A nanobody against an actinomycete sialidase, mutant by mutant

The surface this nanobody covers on an exo-alpha-sialidase from Actinomycetes is a patch of beta strands and neighbouring loops, where aromatic side chains sit among polar and charged ones. The structures and binding effects described here are presumably reasonable guesses from a predictive model, and none has been measured.

The target sequence is: MPWPGSGDPYNAVVGLDDGRRVAMHYRRGKGLYEQHSSGQAGGWTEPRLIYGTKTEACQGIHLRAFGGTVAAIADFGQYCSDGEPPMESVAAVAAGNLRSWDLNLRRSFDGWERVSAGEDGTEITFRRGSSTLVWRRSGGFSK

The starting nanobody is: QVQLQESGGGLVQPGGSLRLSCAASGTTYDLFLMGWYRQAPGKERELVASIFSGGITNYAESVEGRFTISRDNVKNTLYLQMNSLKPEDTAMYYCRDEFTLSWGQGTQVTVSS

In silico complex, binder last:
Amino acid sequence: MPWPGSGDPYNAVVGLDDGRRVAMHYRRGKGLYEQHSSGQAGGWTEPRLIYGTKTEACQGIHLRAFGGTVAAIADFGQYCSDGEPPMESVAAVAAGNLRSWDLNLRRSFDGWERVSAGEDGTEITFRRGSSTLVWRRSGGFSK
Amino acid sequence: QVQLQESGGGLVQPGGSLRLSCAASGTTYDLFLMGWYRQAPGKERELVASIFSGGITNYAESVEGRFTISRDNVKNTLYLQMNSLKPEDTAMYYCRDEFTLSWGQGTQVTVSS
């Protein structure tokens, strides 16, 4: 019977329609890493630090695939283990060959709750209550 | 930093089975993503199967349904159960810790009548 790897729930993996997989892993004291596979027989890429932080991970990583686009929600803060809200609310998106991740950081925000996409993954919407954040393939996150 | 040691290879007839093991040591953190790879003579090393700490697995199409990857986190050991072996499964088999990019030394599997 397989065990969870660490006592840390901050690993996530998602599969894309073309057979690729994307994995994210939080490392204490370093931040959020990403790796992906290139397909059926392809191996995994070298780990890439996509968001550096020395603060704690507050909740698990939410990782979703929409066609060839991958979206992530991850939250960090100094006192999350004490039940404090996050200080760093991260939304992240990659598309295409997955070589580049667009990130949006919000402070003084309790983290995104949901992520959704249009039919082909060219627009990704993050939501918390009435708050929204939109990523578009043509231009990234709206300023 | 992590050290990986494979065992369990050998010579087997077509249709037979083997179970490979990979013992991991020298790590201070949990191994979250592990894989088995193989390299046949004259070919590039290819991913055979991977397993995440949560138990989710991924297989190459050529082995799906015949091979099973598993892990024992108490023993820090990765396994590959290989059933219904075919001559094209002949290769040197390697385990890998995908985060540190560390390789084992390999164990030979030969499928021949």

Residues are numbered sequentially along each chain, without an antibody numbering scheme. Every substitution is in the nanobody, and each mutant is made from and compared with the best design so far, called the template.

What happens with histidine in place of Asn58 and lysine in place of Arg96? The mutant is more likely to bind, by the model, and becomes the template. In CDR2, His58 rests against the target's Arg21 and hydrogen-bonds to it, just as asparagine does. In CDR3, Arg96 only grazes the target's Trp44, and lysine has no lasting contact. Neither change clearly explains the gain.

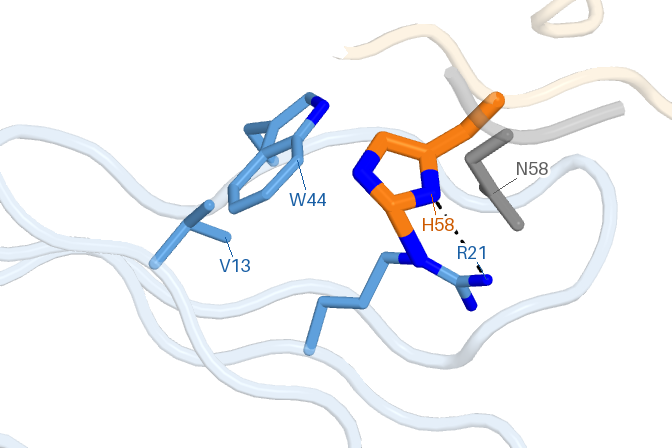
Histidine in place of Asn58 near the target's Val13, Arg21 and Trp44, with the old side chain gray, the new one orange and target residues blue. Throughout, dashed lines are the polar contacts of just the one model drawn; the description keeps to bonds found in a majority of the models.

How about asparagine in place of Asp30 and lysine in place of Gly54? The pair is predicted to be very harmful, and the model can no longer place the nanobody with confidence. In the template, Asp30 in CDR1 has no stable partner, while Gly54 in CDR2 skims the target's Gly5 and Ser6. A long, charged lysine may fit poorly there, though either substitution could be responsible.

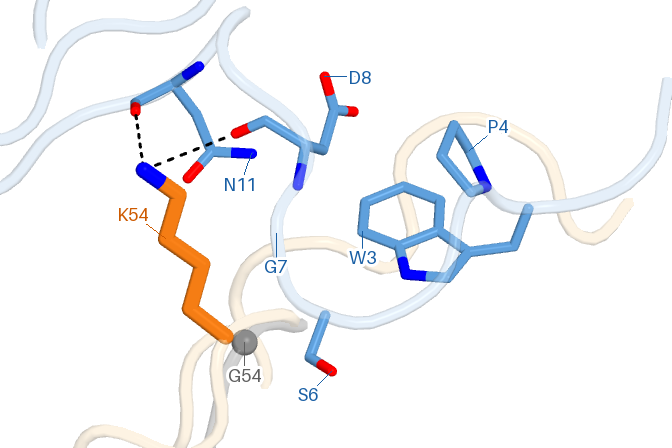
Lysine in place of Gly54, with the target's Trp3, Ser6, Asp8 and Asn11.

What does arginine in place of Phe52 do alongside isoleucine in place of Glu98? This mutant is far less likely to bind, by the model, and its position is uncertain. Phe52 in CDR2 normally lies on the target's Val13, Ala23 and Trp44, a hydrophobic patch that probably suits a charge badly. Glu98 in CDR3 also leans on that tryptophan and makes a backbone hydrogen bond to the target's Gln35, so two contact points are altered at once.

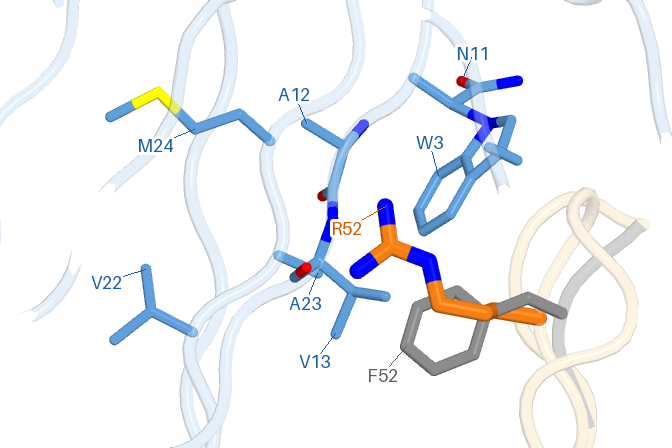
Arginine in place of Phe52, laid onto the template's pose near the target's Asn11, Val13 and Ala23.

Next, what of glutamine in place of Tyr29 with arginine in place of Ser53? The predicted effect is harmful. Tyr29 in CDR1 lies against the target's Arg27, and Ser53 in CDR2 brushes the target's Asp8 and Asn11. Neither replacement finds a lasting partner, even with that aspartate near the new arginine.

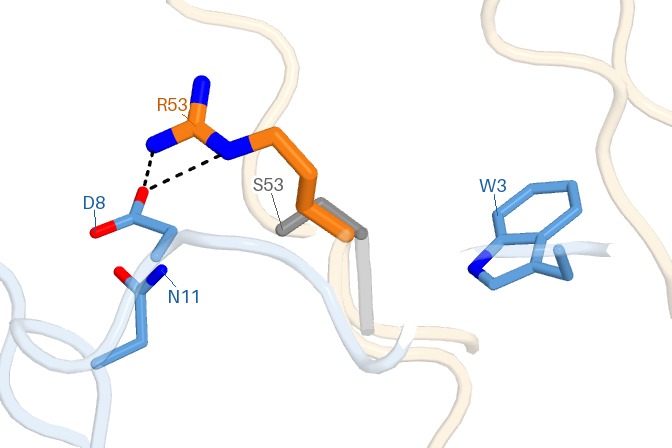
Arginine in place of Ser53, with the target's Trp3, Asp8 and Asn11.

How does CDR2 fare with valine in place of both Phe52 and Ile56? Binding becomes less likely, by the model, and the nanobody shifts. Val52 keeps the target's Val13 but loses Ala23 and Trp44, while Val56 gives up isoleucine's contact with Val13. Both remain hydrophobic, which suggests that reach matters on this patch too.

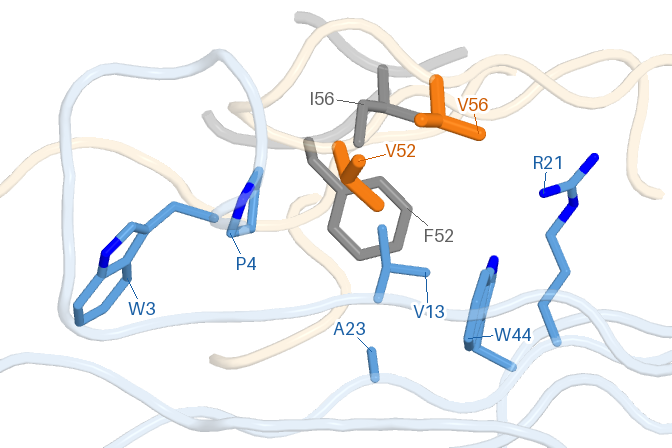
Valine in place of Phe52 and Ile56, near the target's Val13, Ala23 and Trp44.

What follows from tryptophan in place of Phe32 and lysine in place of Gly54? The model predicts a very harmful change and finds no reliable placement. Phe32 in CDR1 sits against the target's Asn11 and His25, where a larger ring might be crowded. Lys54 now appears in two such mutants, which makes it suspect without isolating it.

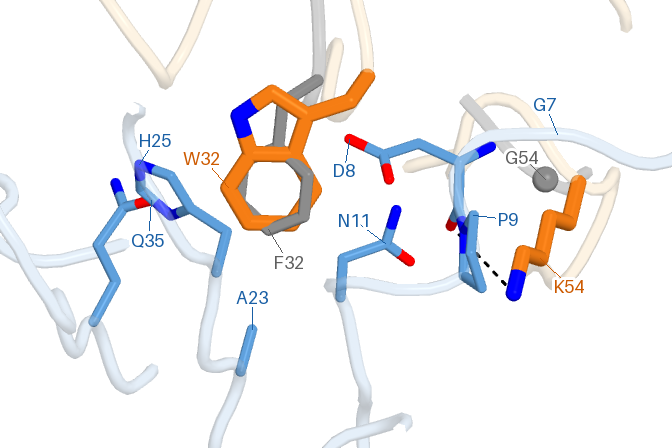
Tryptophan in place of Phe32 and lysine in place of Gly54, with the target's Asp8, Asn11 and His25.

And phenylalanine in place of Tyr29, together with tryptophan in place of Phe99? These substitutions are predicted to be harmful. Phe29 loses tyrosine's contact with the target's Arg27. In CDR3, Trp99 meets the same target residues as phenylalanine, namely His25, Arg27, Tyr33 and Pro47, so its extra bulk brings no new partner.

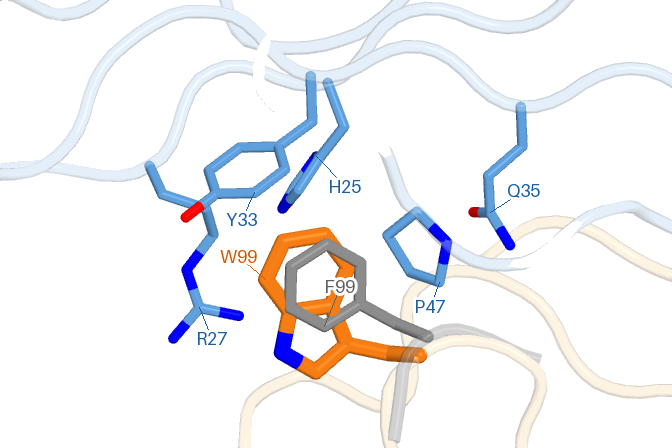
Tryptophan in place of Phe99, among the target's His25, Arg27, Tyr33 and Pro47.

What about glutamine in place of Leu101 alone? It is predicted to be helpful, and the new template carries it along with His58 and Lys96. Leucine at this CDR3 position touches the target's Glu46 and Pro47, whereas glutamine keeps only Glu46. A polar amide may be comfortable beside an acid, but the contacts themselves do not explain the improvement.

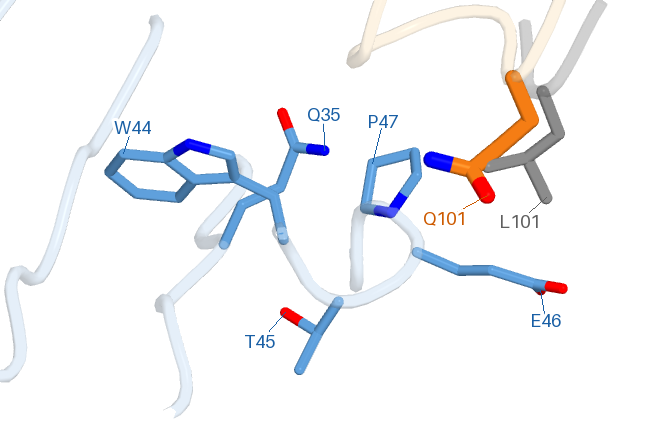
Glutamine in place of Leu101, beside the target's Glu46 and Pro47.

How do tyrosine in place of Phe32 and isoleucine in place of Gln101 compare? Together they are predicted to be harmless but no better, so the template stays. Tyr32 keeps the target's Asn11 and His25 and adds a hydrogen bond to Gln35, while Ile101 reaches the target's Pro47 as well as Glu46. The nanobody shifts, bringing its own Glu46 against the target's Ala41 and its Asp30 near the target's Asp8. Repulsion between those aspartates may offset the added contacts.

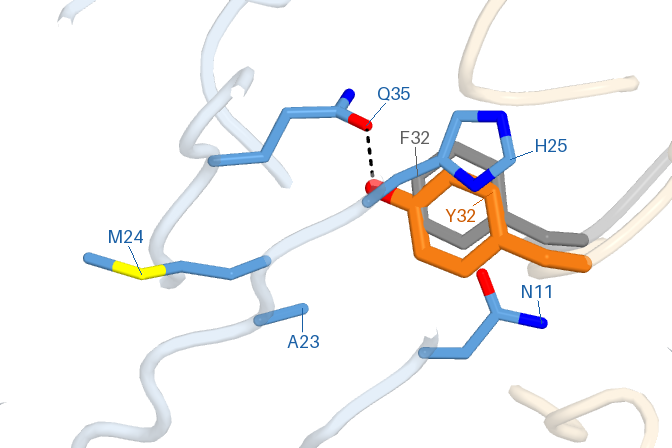
Tyrosine in place of Phe32, with the target's Asn11, His25 and Gln35.

What comes of glycine in place of Ser53 and tryptophan in place of Phe99? By the model, this mutant is less likely to bind. Ser53 hydrogen-bonds to the target's Asn11 in the current template, and glycine loses that bond. Trp99 retains the target's Arg27, Tyr33 and Pro47 but drops His25. Either loss could contribute.

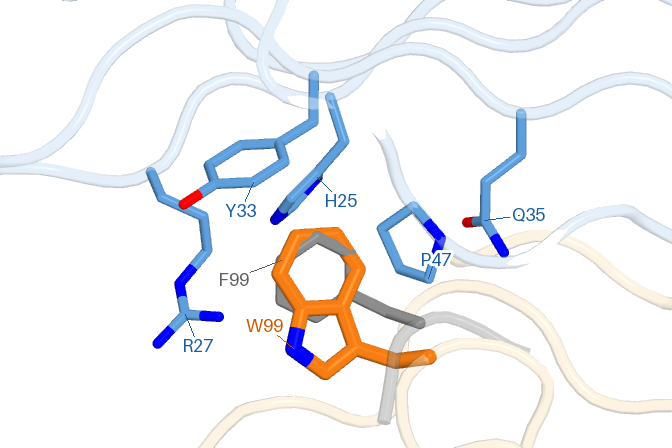
Tryptophan in place of Phe99, near the target's His25, Arg27, Tyr33 and Pro47.

How does CDR3 respond to serine in place of Glu98 and leucine in place of Phe99? The prediction is very harmful, with no dependable model of the complex. In the template these neighbours span the target's His25, Arg27, Tyr33, Gln35, Trp44 and Pro47. Shrinking both, and removing the flat ring, plausibly leaves too little to anchor the loop.

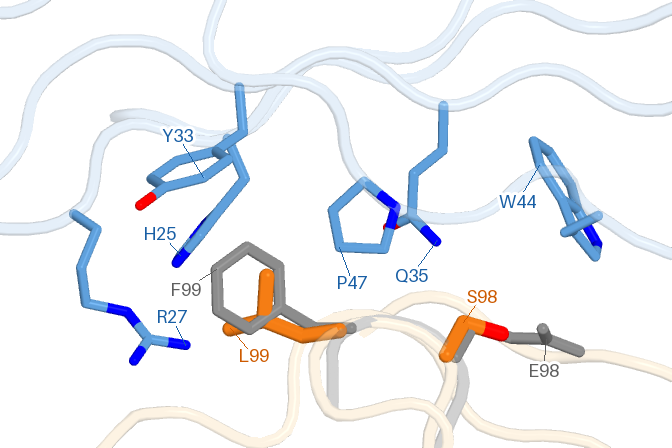
Serine in place of Glu98 and leucine in place of Phe99, laid onto the template's pose by the target's His25, Tyr33, Gln35 and Trp44.

What does tryptophan in place of Phe99 do by itself? It too is predicted to be harmful, although it still touches the target's His25, Arg27, Tyr33 and Pro47. The contacts show no cause, but the site may fit a single ring better. This substitution could account for at least part of the setback in both earlier mutants that carry it.

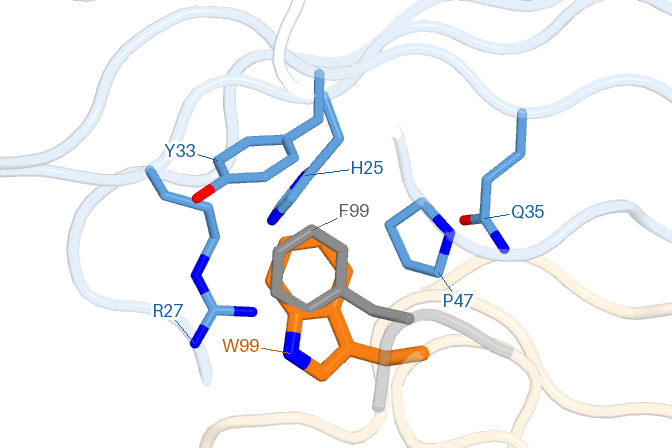
Tryptophan alone in place of Phe99, with the target's His25, Arg27, Tyr33 and Pro47.

What about alanine in place of Asp30? The nanobody becomes less likely to bind, by the model. Aspartate has no consistent partner in this template, and alanine actually gains contact with the target's Pro4, so the contacts leave the result unexplained.

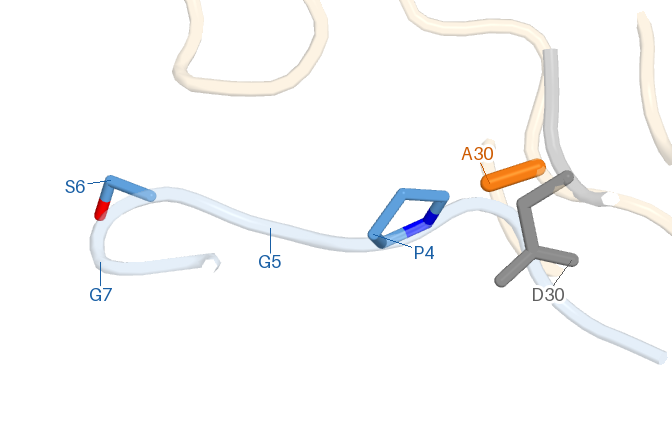
Alanine in place of Asp30, beside the target's Pro4, Gly5, Ser6 and Gly7.

And glycine in place of Phe32? This single substitution is predicted to be very harmful. The ring's packing against the target's Asn11 and His25 dwindles to a faint touch on Asn11. Removing the side chain probably leaves a gap in the interface and may also loosen CDR1.

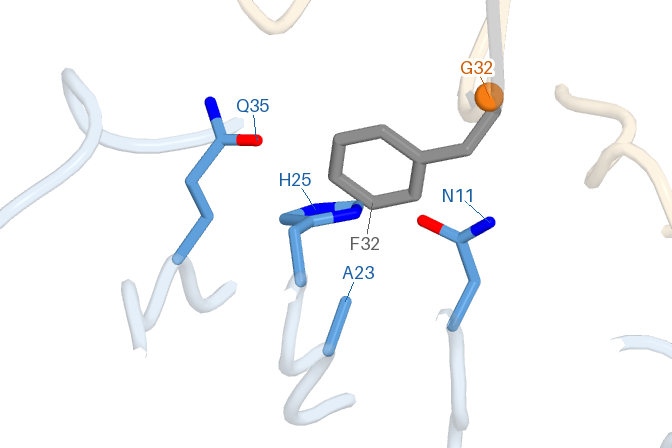
Glycine in place of Phe32, with the target's Asn11, Ala23 and His25.

What results from glutamine in place of Tyr29 and glutamate in place of His58? The mutant is about as likely to bind, by the model, and the template is kept. Tyr29 only grazes the target's Arg27 here, so glutamine loses little. Glu58 turns the hydrogen bond with the target's Arg21 into a salt bridge, and the nanobody's Asp30 forms another with Arg27. Meanwhile, framework residues Tyr37 and Leu47 lose their respective contacts with the target's Gly43 and Ala41, perhaps cancelling those gains.

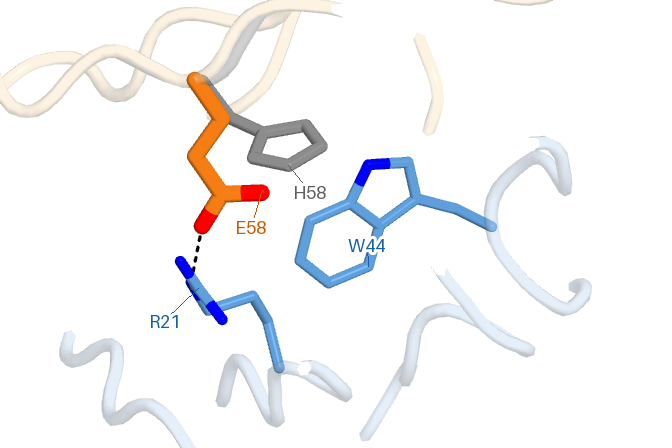
Glutamate in place of His58, near the target's Arg21 and Trp44.

What happens in CDR2 with aspartate in place of Ser50 and asparagine in place of Gly54? The pair is predicted to be helpful, and both substitutions join the template. Asp50 keeps serine's hydrogen bond to the target's Trp44 and adds a salt bridge to Arg21. Asn54 lightly touches the target's Trp3, Gly5, Asp8 and Asn11, where glycine has no steady partner. The nanobody's Leu47 loses its backbone bond to the target's Ala41. The salt bridge is an appealing explanation, but neither substitution is tested alone.

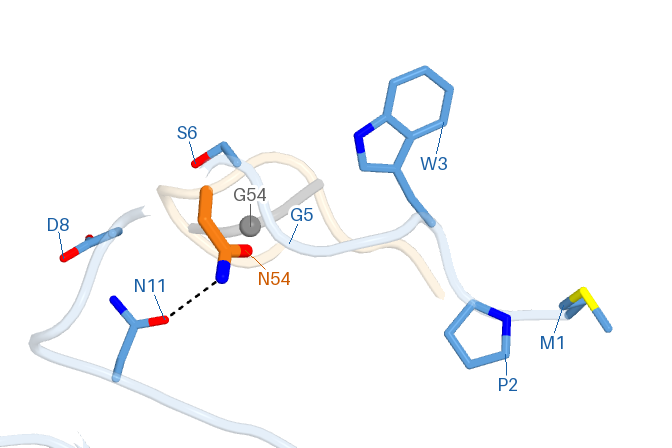
Asparagine in place of Gly54, with the target's Trp3, Gly5, Asp8 and Asn11.

How about phenylalanine in place of both Tyr29 and Asn54? The change is predicted to be harmless, with no gain, and is not carried forward. Phe54 settles against the target's Asn11, Ala12 and Val13, showing that a large side chain can fit here, and the nanobody's Asp30 gains a hydrogen bond to the target's His25. However, Phe29 loses the target's Arg27 and the nanobody's Ser53 loses its bond to Asn11, so the effects may balance.

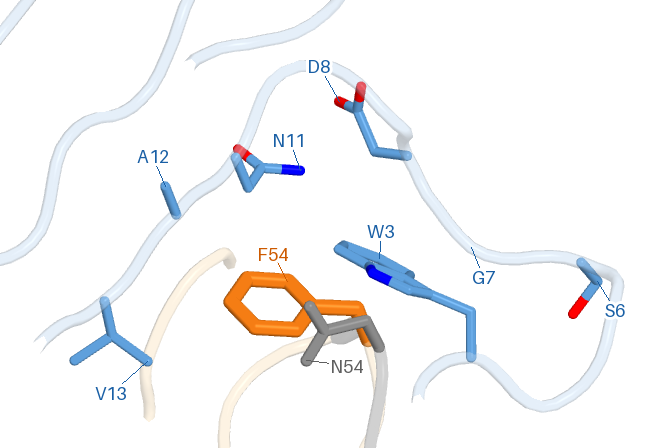
Phenylalanine in place of Asn54, by the target's Asn11, Ala12 and Val13.

What does methionine in place of Glu98 do? It makes binding less likely, by the model. Both the backbone hydrogen bond to the target's Gln35 and the packing on Trp44 survive, so the contacts offer no explanation. Glutamate's charge or polarity may matter in a way they do not reveal.

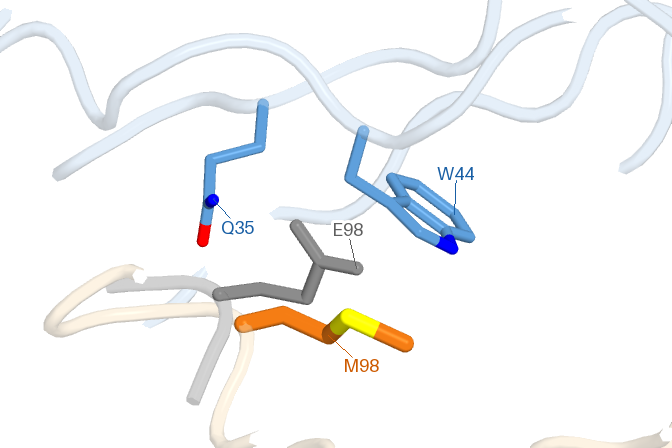
Methionine in place of Glu98, with the target's Gln35 and Trp44.

The best design overall carries Asp50, Asn54, His58, Lys96 and Gln101. By the model, it is far more likely to bind than the starting nanobody, and its interface is predicted with confidence.

Its sequence is: QVQLQESGGGLVQPGGSLRLSCAASGTTYDLFLMGWYRQAPGKERELVADIFSNGITHYAESVEGRFTISRDNVKNTLYLQMNSLKPEDTAMYYCKDEFTQSWGQGTQVTVSS

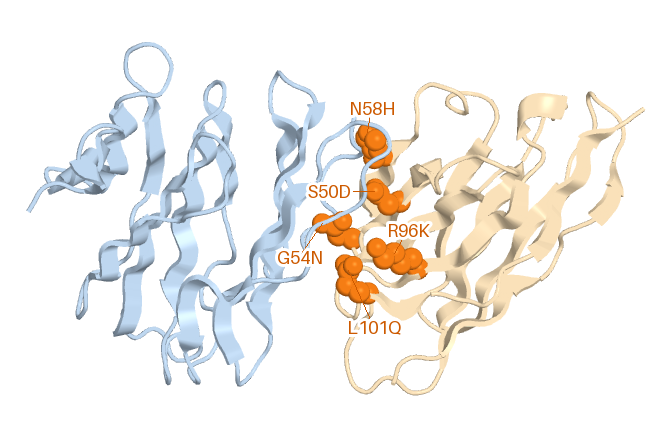
The whole final complex, with the target pale blue, the nanobody pale orange and the side chains that differ from the start as orange spheres.

So what does this target want? The predictions favor three aromatic anchors on the nanobody: Phe32 against the target's Asn11 and His25, Phe52 across Val13, Ala23 and Trp44, and Phe99 among His25, Arg27, Tyr33 and Pro47. The nanobody's Leu33 and Ile56 extend the hydrophobic cover over the target's Trp44 and Val13. Around these, the model favors polar partners: Asp50 and His58 facing the target's Arg21, Ser53 bonding to its Asn11, and Gln101 beside its Glu46. Asp30 and Glu98 are worth keeping, even though their contacts do not say why.

Nanobody positions 29, 54 and 58 appear more forgiving, and tyrosine is tolerated at 32, although that evidence comes from paired substitutions. The clearest things to avoid, by the model, are glycine at 32, tryptophan at 99, alanine at 30 and methionine at 98. Less certainly, the predictions also disfavor shrinking the side chains at 52, 56 and 99, or putting long, positively charged ones at 52 through 54.